# Tuning a minibinder against a Lactococcus acetyltransferase

The target is a GNAT family acetyltransferase from Lactococcus.

Target sequence: MTIKHTRDNLSPVYHQSLSIRHAVFVKEQQVPLTLEIDQNEAYCIHFVLFDDADTPVATLRILPDKSGKQALIQRVATLKPYRGKGYAFDLMTEALAFLKTQQIELAELHAQLEAIPFYEKLGFTSFGDEFLDADIKHLAMKKTV

Starting binder: QIIDLDDKIEAIVDYIKYYFGDSKQMDKILRYIEESNKDPEDKLDFLIWKALSFYYEKEKYKKELKEEQ

The predicted pose of the binder on its target:
Amino acid sequence: MTIKHTRDNLSPVYHQSLSIRHAVFVKEQQVPLTLEIDQNEAYCIHFVLFDDADTPVATLRILPDKSGKQALIQRVATLKPYRGKGYAFDLMTEALAFLKTQQIELAELHAQLEAIPFYEKLGFTSFGDEFLDADIKHLAMKKTV
Amino acid sequence: QIIDLDDKIEAIVDYIKYYFGDSKQMDKILRYIEESNKDPEDKLDFLIWKALSFYYEKEKYKKELKEEQ
Repeated sequence: MTIKHTRDNLSPVYHQSLSIRHAVFVKEQQVPLTLEIDQNEAYCIHFVLFDDADTPVATLRILPDKSGKQALIQRVATLKPYRGKGYAFDLMTEALAFLKTQQIELAELHAQLEAIPFYEKLGFTSFGDEFLDADIKHLAMKKTV
Repeated sequence: QIIDLDDKIEAIVDYIKYYFGDSKQMDKILRYIEESNKDPEDKLDFLIWKALSFYYEKEKYKKELKEEQ
């Protein structure tokens, strides 16, 4: 298992993150193509997890805020055949360790209600009110890093 | 007169090179997308996404230059 990250949209790692996002969000979840990449793309750090066969199987992106003390974790995805194997947990663990090295103090994400127990195992706690994003109920969650 | 997927793919590759650069690095990236995607619709999707990613990088750079002045 190997985890790589990049800020560079010319990196092969970025292409691999996009392949996973395309398969999961565009093809499986039917997110409109031009909404999945947004204006925040240029500000993100992209992570890709590779399995033991060197296959890129999971990704996320990190969006630091302007203060440099908080970051939003977004676009968490694992390819369908590779789900249920702990890859997303391992990727999140590495991303959180990375945030600590960057002097980020608080990690935030917006979880679908079904995913809350997964993020709780990672030490996130929910806060605020439920909200709709793409007609699906979400709850904000945070973790001190 | 772009009526099929191969013509659309060629047009967007030319657009990317014209607006975002025609370097060896760019050529390798564009060739990788074309060769690694079997479905012409997927090739077009990734080319659109590359154009968007390059566009947003350019807008970020423009914004940073204005903030420095």

All structures here are computed, and every binding outcome is a prediction drawn from a modelled interface rather than a measurement.

## 1. D42F, W49F and E57G

With these substitutions in the binder's helix 3, is the candidate predicted to bind more or less avidly than the starting design?

Result: Far less avidly.

No reliable bound structure emerges. Originally, D42 forms a salt bridge with the target's K27, W49 lies against a patch including target L18, H22, L33 and I37, and E57 touches target N9 and A42. Losing the charge, shrinking the ring and putting a flexible glycine in the helix could each contribute.

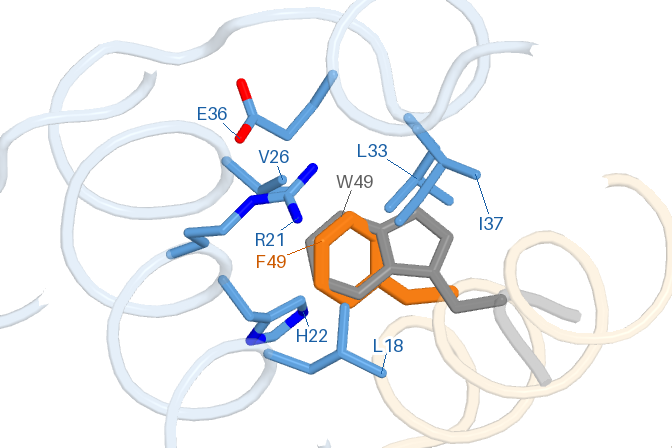
W49F beside target L18, H22, L33 and I37, with the old side chain gray, the new one orange and target residues blue. Dashes in these pictures mark polar contacts in a single prediction; a bond that most other predictions lack is treated as absent in the text.

## 2. D42V and I48Q

Would you expect these helix 3 substitutions to make a stronger or weaker binder?

Result: Much weaker, by prediction.

The candidate cannot be placed with confidence. Valine cannot keep the salt bridge to target K27, and polar glutamine replaces an isoleucine resting on the target's greasy L33. Either mismatch could be responsible.

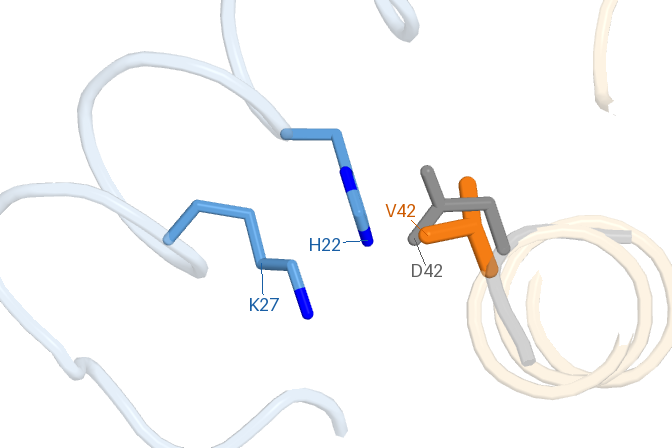
D42V with target H22 and K27.

## 3. F46N and L52F

Does this pair in helix 3 damage the modelled interface?

Result: Yes, predicted binding suffers badly.

The binder's F46 covers target L18, S19 and H22, a surface that small, polar asparagine probably suits poorly. L52 only grazes target I37. With no trustworthy model of the complex, the effect of enlarging it is unclear.

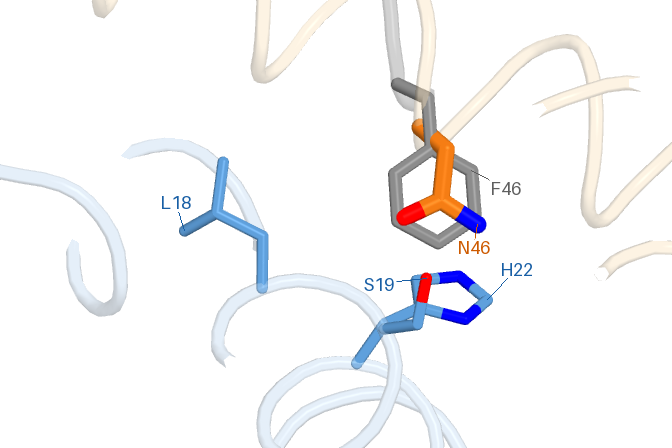
F46N with target L18, S19 and H22.

## 4. F46V, I48W and S53Y

Where does this candidate stand against the running best in predicted binding?

Result: Far behind.

Again there is no dependable binding arrangement. Valine shortens helix 3's reach toward target L18 and H22, while large rings replace I48, against target L33, and S53, against target Y14. Crowding is plausible but unconfirmed.

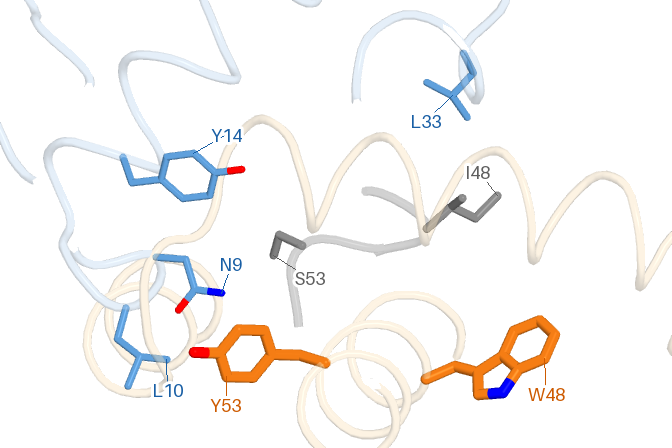
S53Y and I48W laid onto the earlier design's pose, with target N9, L10, Y14 and L33.

## 5. E57R

Does E57R push the predicted affinity up or down?

Result: Down.

The binder's glutamate, late in helix 3, touches target N9 and A42. Arginine leaves A42 and hydrogen bonds to N9 and the backbone of R7 in a target loop. These contacts look reasonable and do not explain the drop.

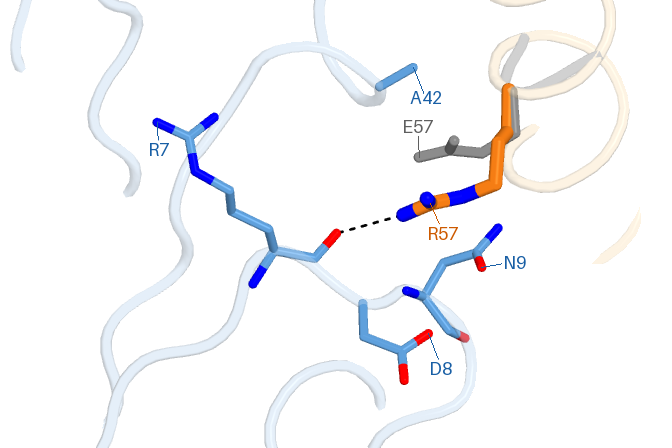
E57R with target R7, D8, N9 and A42.

## 6. K50Y

Which better describes the K50Y candidate: a stronger predicted binder than the running best, or a weaker one?

Result: A stronger one.

In the middle of helix 3, lysine hydrogen bonds to target H15 and the backbone of N9. Tyrosine gives up the N9 bond, keeps one to H15 and lays its ring against target Y14 and L18. This site seems to suit a side chain that combines a nonpolar face with a polar tip.

Nearby, binder S53 gains a hydrogen bond to Y14, though binder W49 loses some contact. K50Y is carried forward.

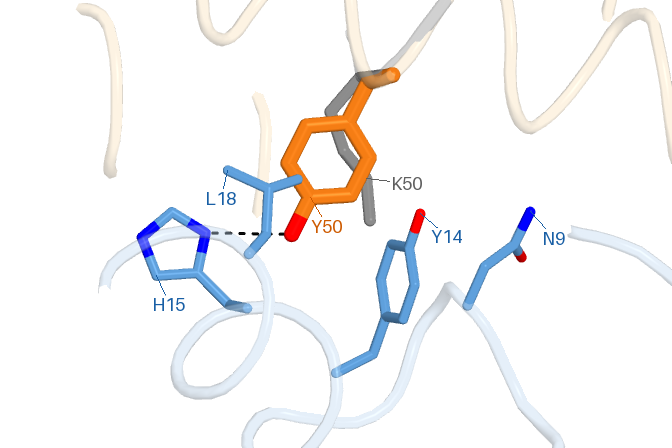
K50Y with target N9, Y14, H15 and L18.

## 7. D42F, F54Y and E57L

Is this candidate expected to bind more or less avidly than the running best?

Result: Far less avidly.

On helix 3, F42 still touches target H22 but forfeits the salt bridge to K27. Y54 loses phenylalanine's hold on target N9 and L10, while L57 touches target A42 much as glutamate does. The first two changes are the likelier culprits, though neither is tested alone.

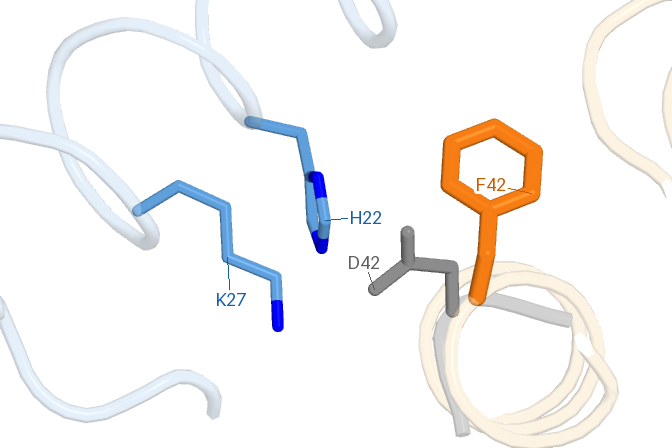
D42F with target H22 and K27.

## 8. L52R and E57Y

Would you call the predicted result of these substitutions a stronger or weaker binder?

Result: Weaker.

The binder's R52 keeps leucine's contact with target I37 and adds T34. Y57 retains target A42 and reaches N9 and the R7 backbone. However, binder S53 loses its hydrogen bond to target Y14. That loss, or a charge beside nonpolar I37, may outweigh the additions.

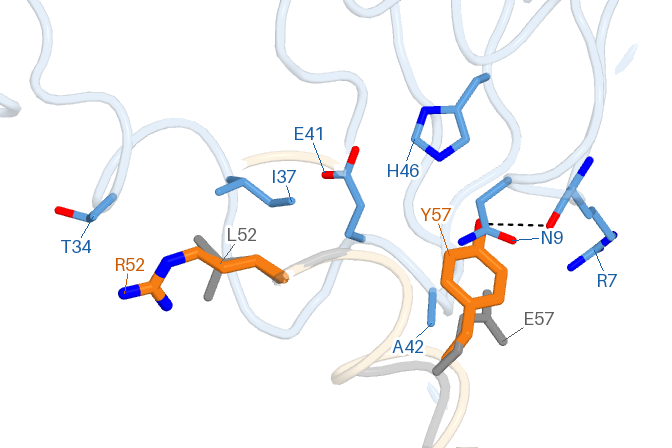
E57Y and L52R with target R7, N9, T34, I37 and A42.

## 9. Y56E

Does Y56E harm the modelled interface?

Result: Yes, predicted binding suffers severely.

The binder's tyrosine reaches from helix 3 across the target loop of I37, D38 and Q39. With glutamate, no convincing complex is found. It removes a broad ring and would bring a negative charge near D38, both plausible reasons for the loss.

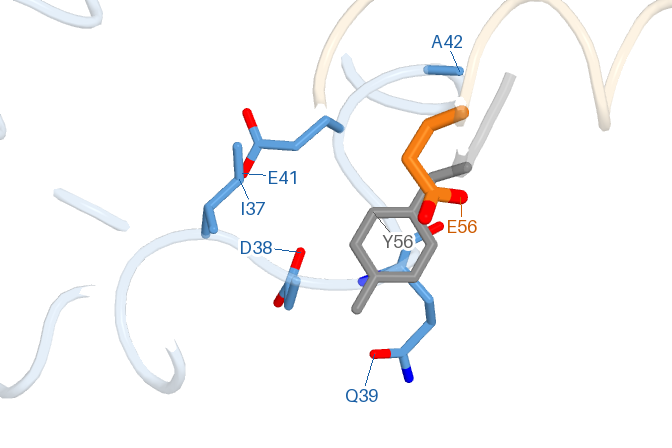
Y56E with target I37, D38 and Q39.

## 10. D42N and F54K

Where does this pair leave predicted binding relative to the running best?

Result: Behind.

The binder's N42 stays against target H22, but a neutral hydrogen bond to K27 replaces the salt bridge. K54 makes no lasting contact where phenylalanine touches target N9 and L10. Both changes plausibly cost something, despite new contacts elsewhere with target P12 and H15.

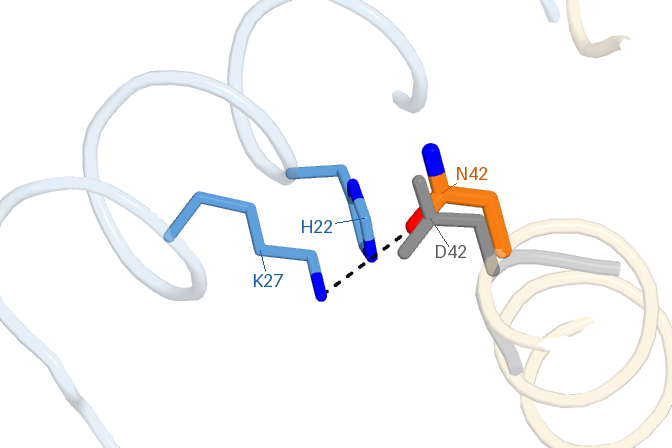
D42N with target H22 and K27.

## 11. F46L, E57R and K58R

Do these helix 3 substitutions move the computed affinity up or down?

Result: Up.

The binder's L46 keeps target L18 and H22 while releasing S19. R57 forms a salt bridge with target D8 and hydrogen bonds to N9. Position 58 has no stable target contact as either lysine or arginine. Elsewhere, binder I33 meets target H15.

E57R alone lowers predicted binding in candidate 5, so its value may depend on its neighbors, or the gain may come from the other substitutions. All three are carried forward.

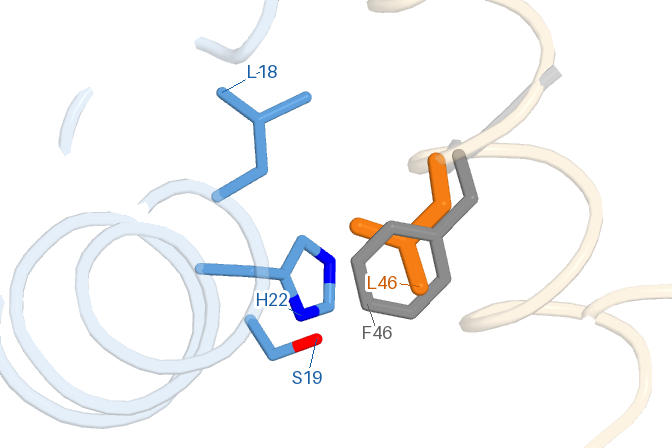
F46L with target L18, S19 and H22.

## 12. I48T, Y50N and R57P

Is this candidate better described as a stronger or weaker predicted binder?

Result: A much weaker one.

No credible complex is modelled. Threonine offers target L33 less nonpolar surface, and asparagine lacks the ring that covers target Y14 and L18. Proline removes the bonds to target D8 and N9 and may kink helix 3. Their effects cannot be separated.

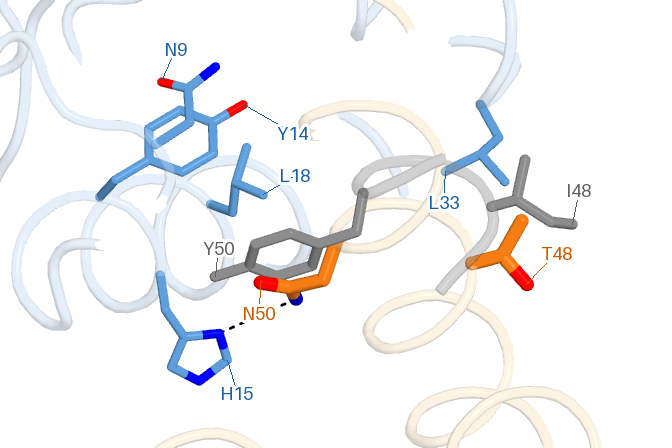
Y50N and I48T with target Y14, H15, L18 and L33.

## 13. M26L

Is M26L predicted to bind more or less avidly than the running best?

Result: Less avidly.

This helix 2 methionine only brushes target L10, and leucine makes no consistent contact. Farther away, binder I33 loses target H15, and binder R57 trades its D8 salt bridge for a bond to the target's R7 backbone. The branched side chain may shift how the binder's helices sit, though the local contacts explain little.

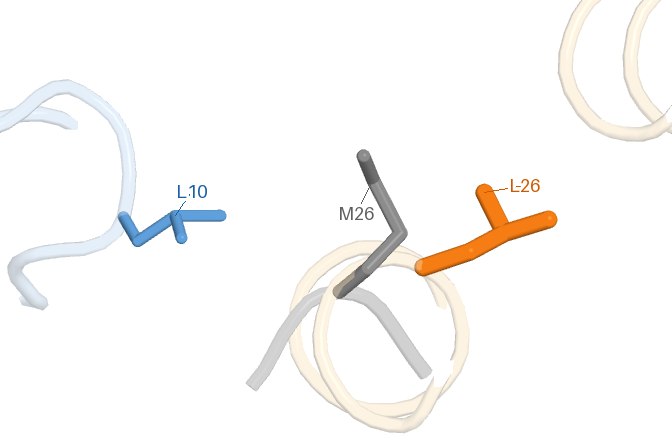
M26L with target L10.

## 14. Y32M and W49L

Would you expect a stronger or weaker binder from this pair?

Result: Stronger, by prediction.

On helix 2, M32 keeps tyrosine's contact with target H15. On helix 3, L49 retains target L18, H22, L33, E36 and I37, but gives up R21, V26 and a hydrogen bond to the L33 backbone. Binder L52 now also reaches target L33 and T34.

The smaller leucine may let the helix settle more comfortably, although neither substitution can be credited alone. Both are carried forward.

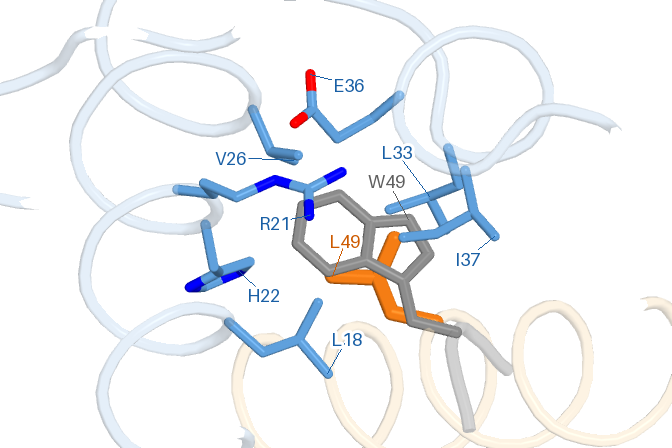
W49L with target L18, R21, H22, V26, L33, E36 and I37.

## 15. Q25P

Does Q25P damage the modelled interface?

Result: No, predicted binding holds about steady.

Glutamine skims target L10, and proline rests against it more fully. Its position early in helix 2 may explain why proline is tolerated. The contact brings no clear gain, so the running best keeps Q25.

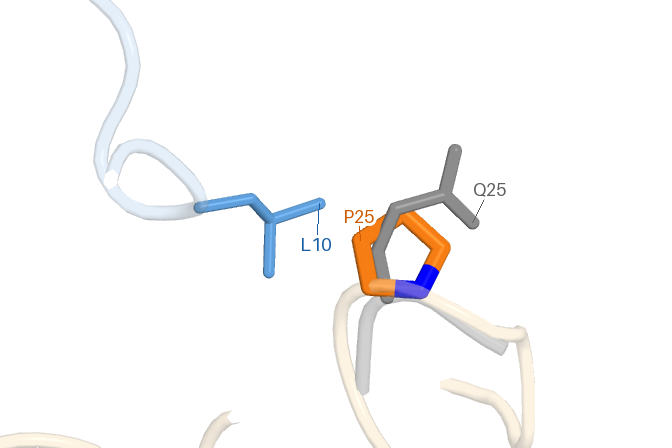
Q25P with target L10.

## 16. Y50H, S53A and Y56E

Where does this candidate fall relative to the running best in predicted binding?

Result: Behind.

The binder's H50 preserves tyrosine's contacts with target Y14, H15 and L18. A53 still touches Y14 but cannot make serine's hydrogen bonds to it and target N9. E56 loses target I37 while staying beside acidic D38. This agrees with Y56E's poor showing alone, though the other substitutions may contribute.

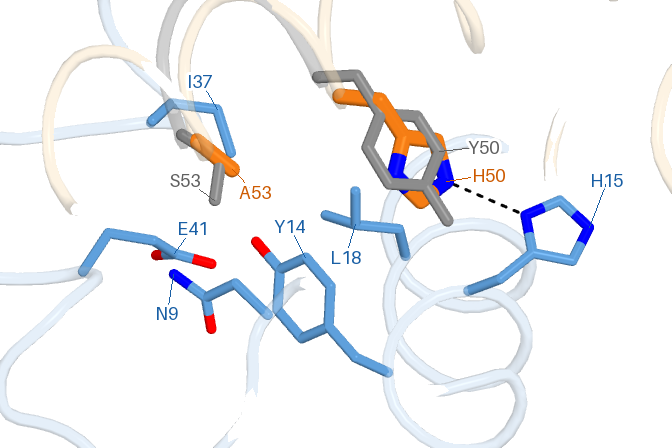
Y50H and S53A with target N9, Y14, H15 and L18.

## 17. D45N and L46M

Does this helix 3 pair push the predicted affinity up or down?

Result: Neither, it seems.

The binder's N45 keeps aspartate's hydrogen bond to target H22 and its contact with L33, suggesting the charge is dispensable. M46 extends from H22 to target L18 and S19 without an evident benefit. The running best is unchanged.

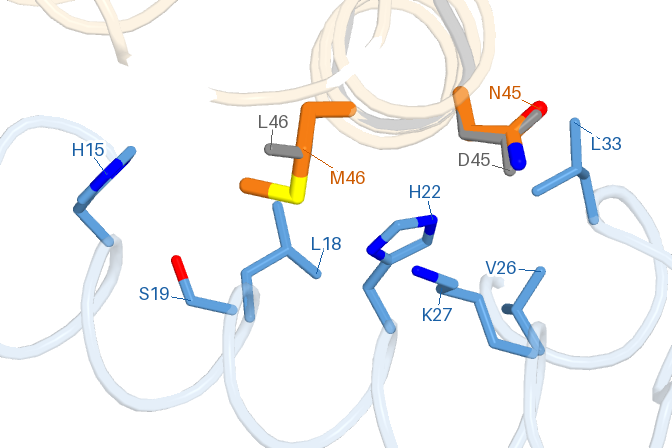
D45N and L46M with target L18, S19, H22 and L33.

## 18. E41Q, L49R and S53Q

Which fits this candidate better: a stronger predicted binder or a weaker one?

Result: A far weaker one.

The binder's R49 forms a salt bridge with target E36, but brings its charge close to target R21 and into a largely nonpolar patch. Binder D42 and L46 lose contact with target H22, and D45 loses its hydrogen bond there. Q53 keeps a bond to target N9 but not Y14, and Q41 drops a faint contact with target K27. Disruption around H22 is a plausible main cause.

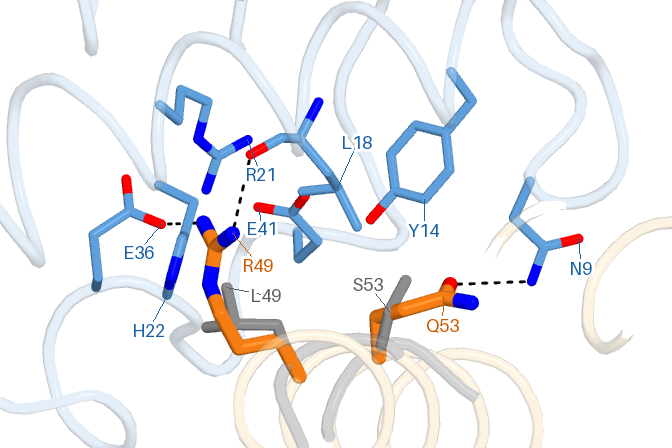
L49R and S53Q with target N9, Y14, L18, R21, H22 and E36.

## What this target wants from a binder

Candidate 14 is the best overall, predicted to bind far better than the start through a confidently modelled interface. It carries Y32M, F46L, W49L, K50Y, E57R and K58R.

Final binder: QIIDLDDKIEAIVDYIKYYFGDSKQMDKILRMIEESNKDPEDKLDLLILYALSFYYRREKYKKELKEEQ

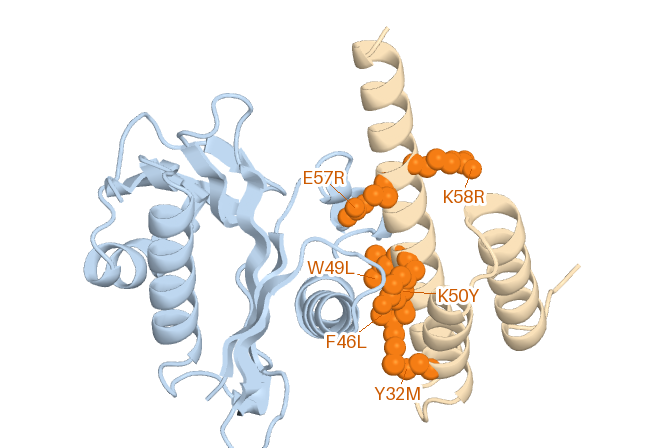
The final complex, with the target pale blue, the binder pale orange and side chains that differ from the start as orange spheres.

Helix 3 carries most of the interface, with binder I29, M32 and I33 in helix 2 covering target L10 and H15. The predictions favor medium-sized nonpolar side chains at binder positions 46, 48, 49 and 52, facing target L18, H22, L33 and I37. They also favor aromatic rings: Y50 against target Y14, H15 and L18, F54 against N9 and L10, and Y56 across I37 to Q39. The evidence is cleanest at 50 and 56, each changed alone.

Among polar binder residues, the models favor an acid at 42 for target K27, a hydrogen-bonding group at 45 for H22, and a small serine at 53 for N9 and Y14. Arginine at 57 appears to depend on context, and in the final model it bonds only to the target's R7 backbone.

The predictions argue against glutamate at 56 and leucine at 26. More tentatively, since these come in combinations, they disfavor charged or polar residues facing the nonpolar patch, bulk at 53, and glycine or proline within helix 3. Extra contacts alone do not reliably improve predicted binding.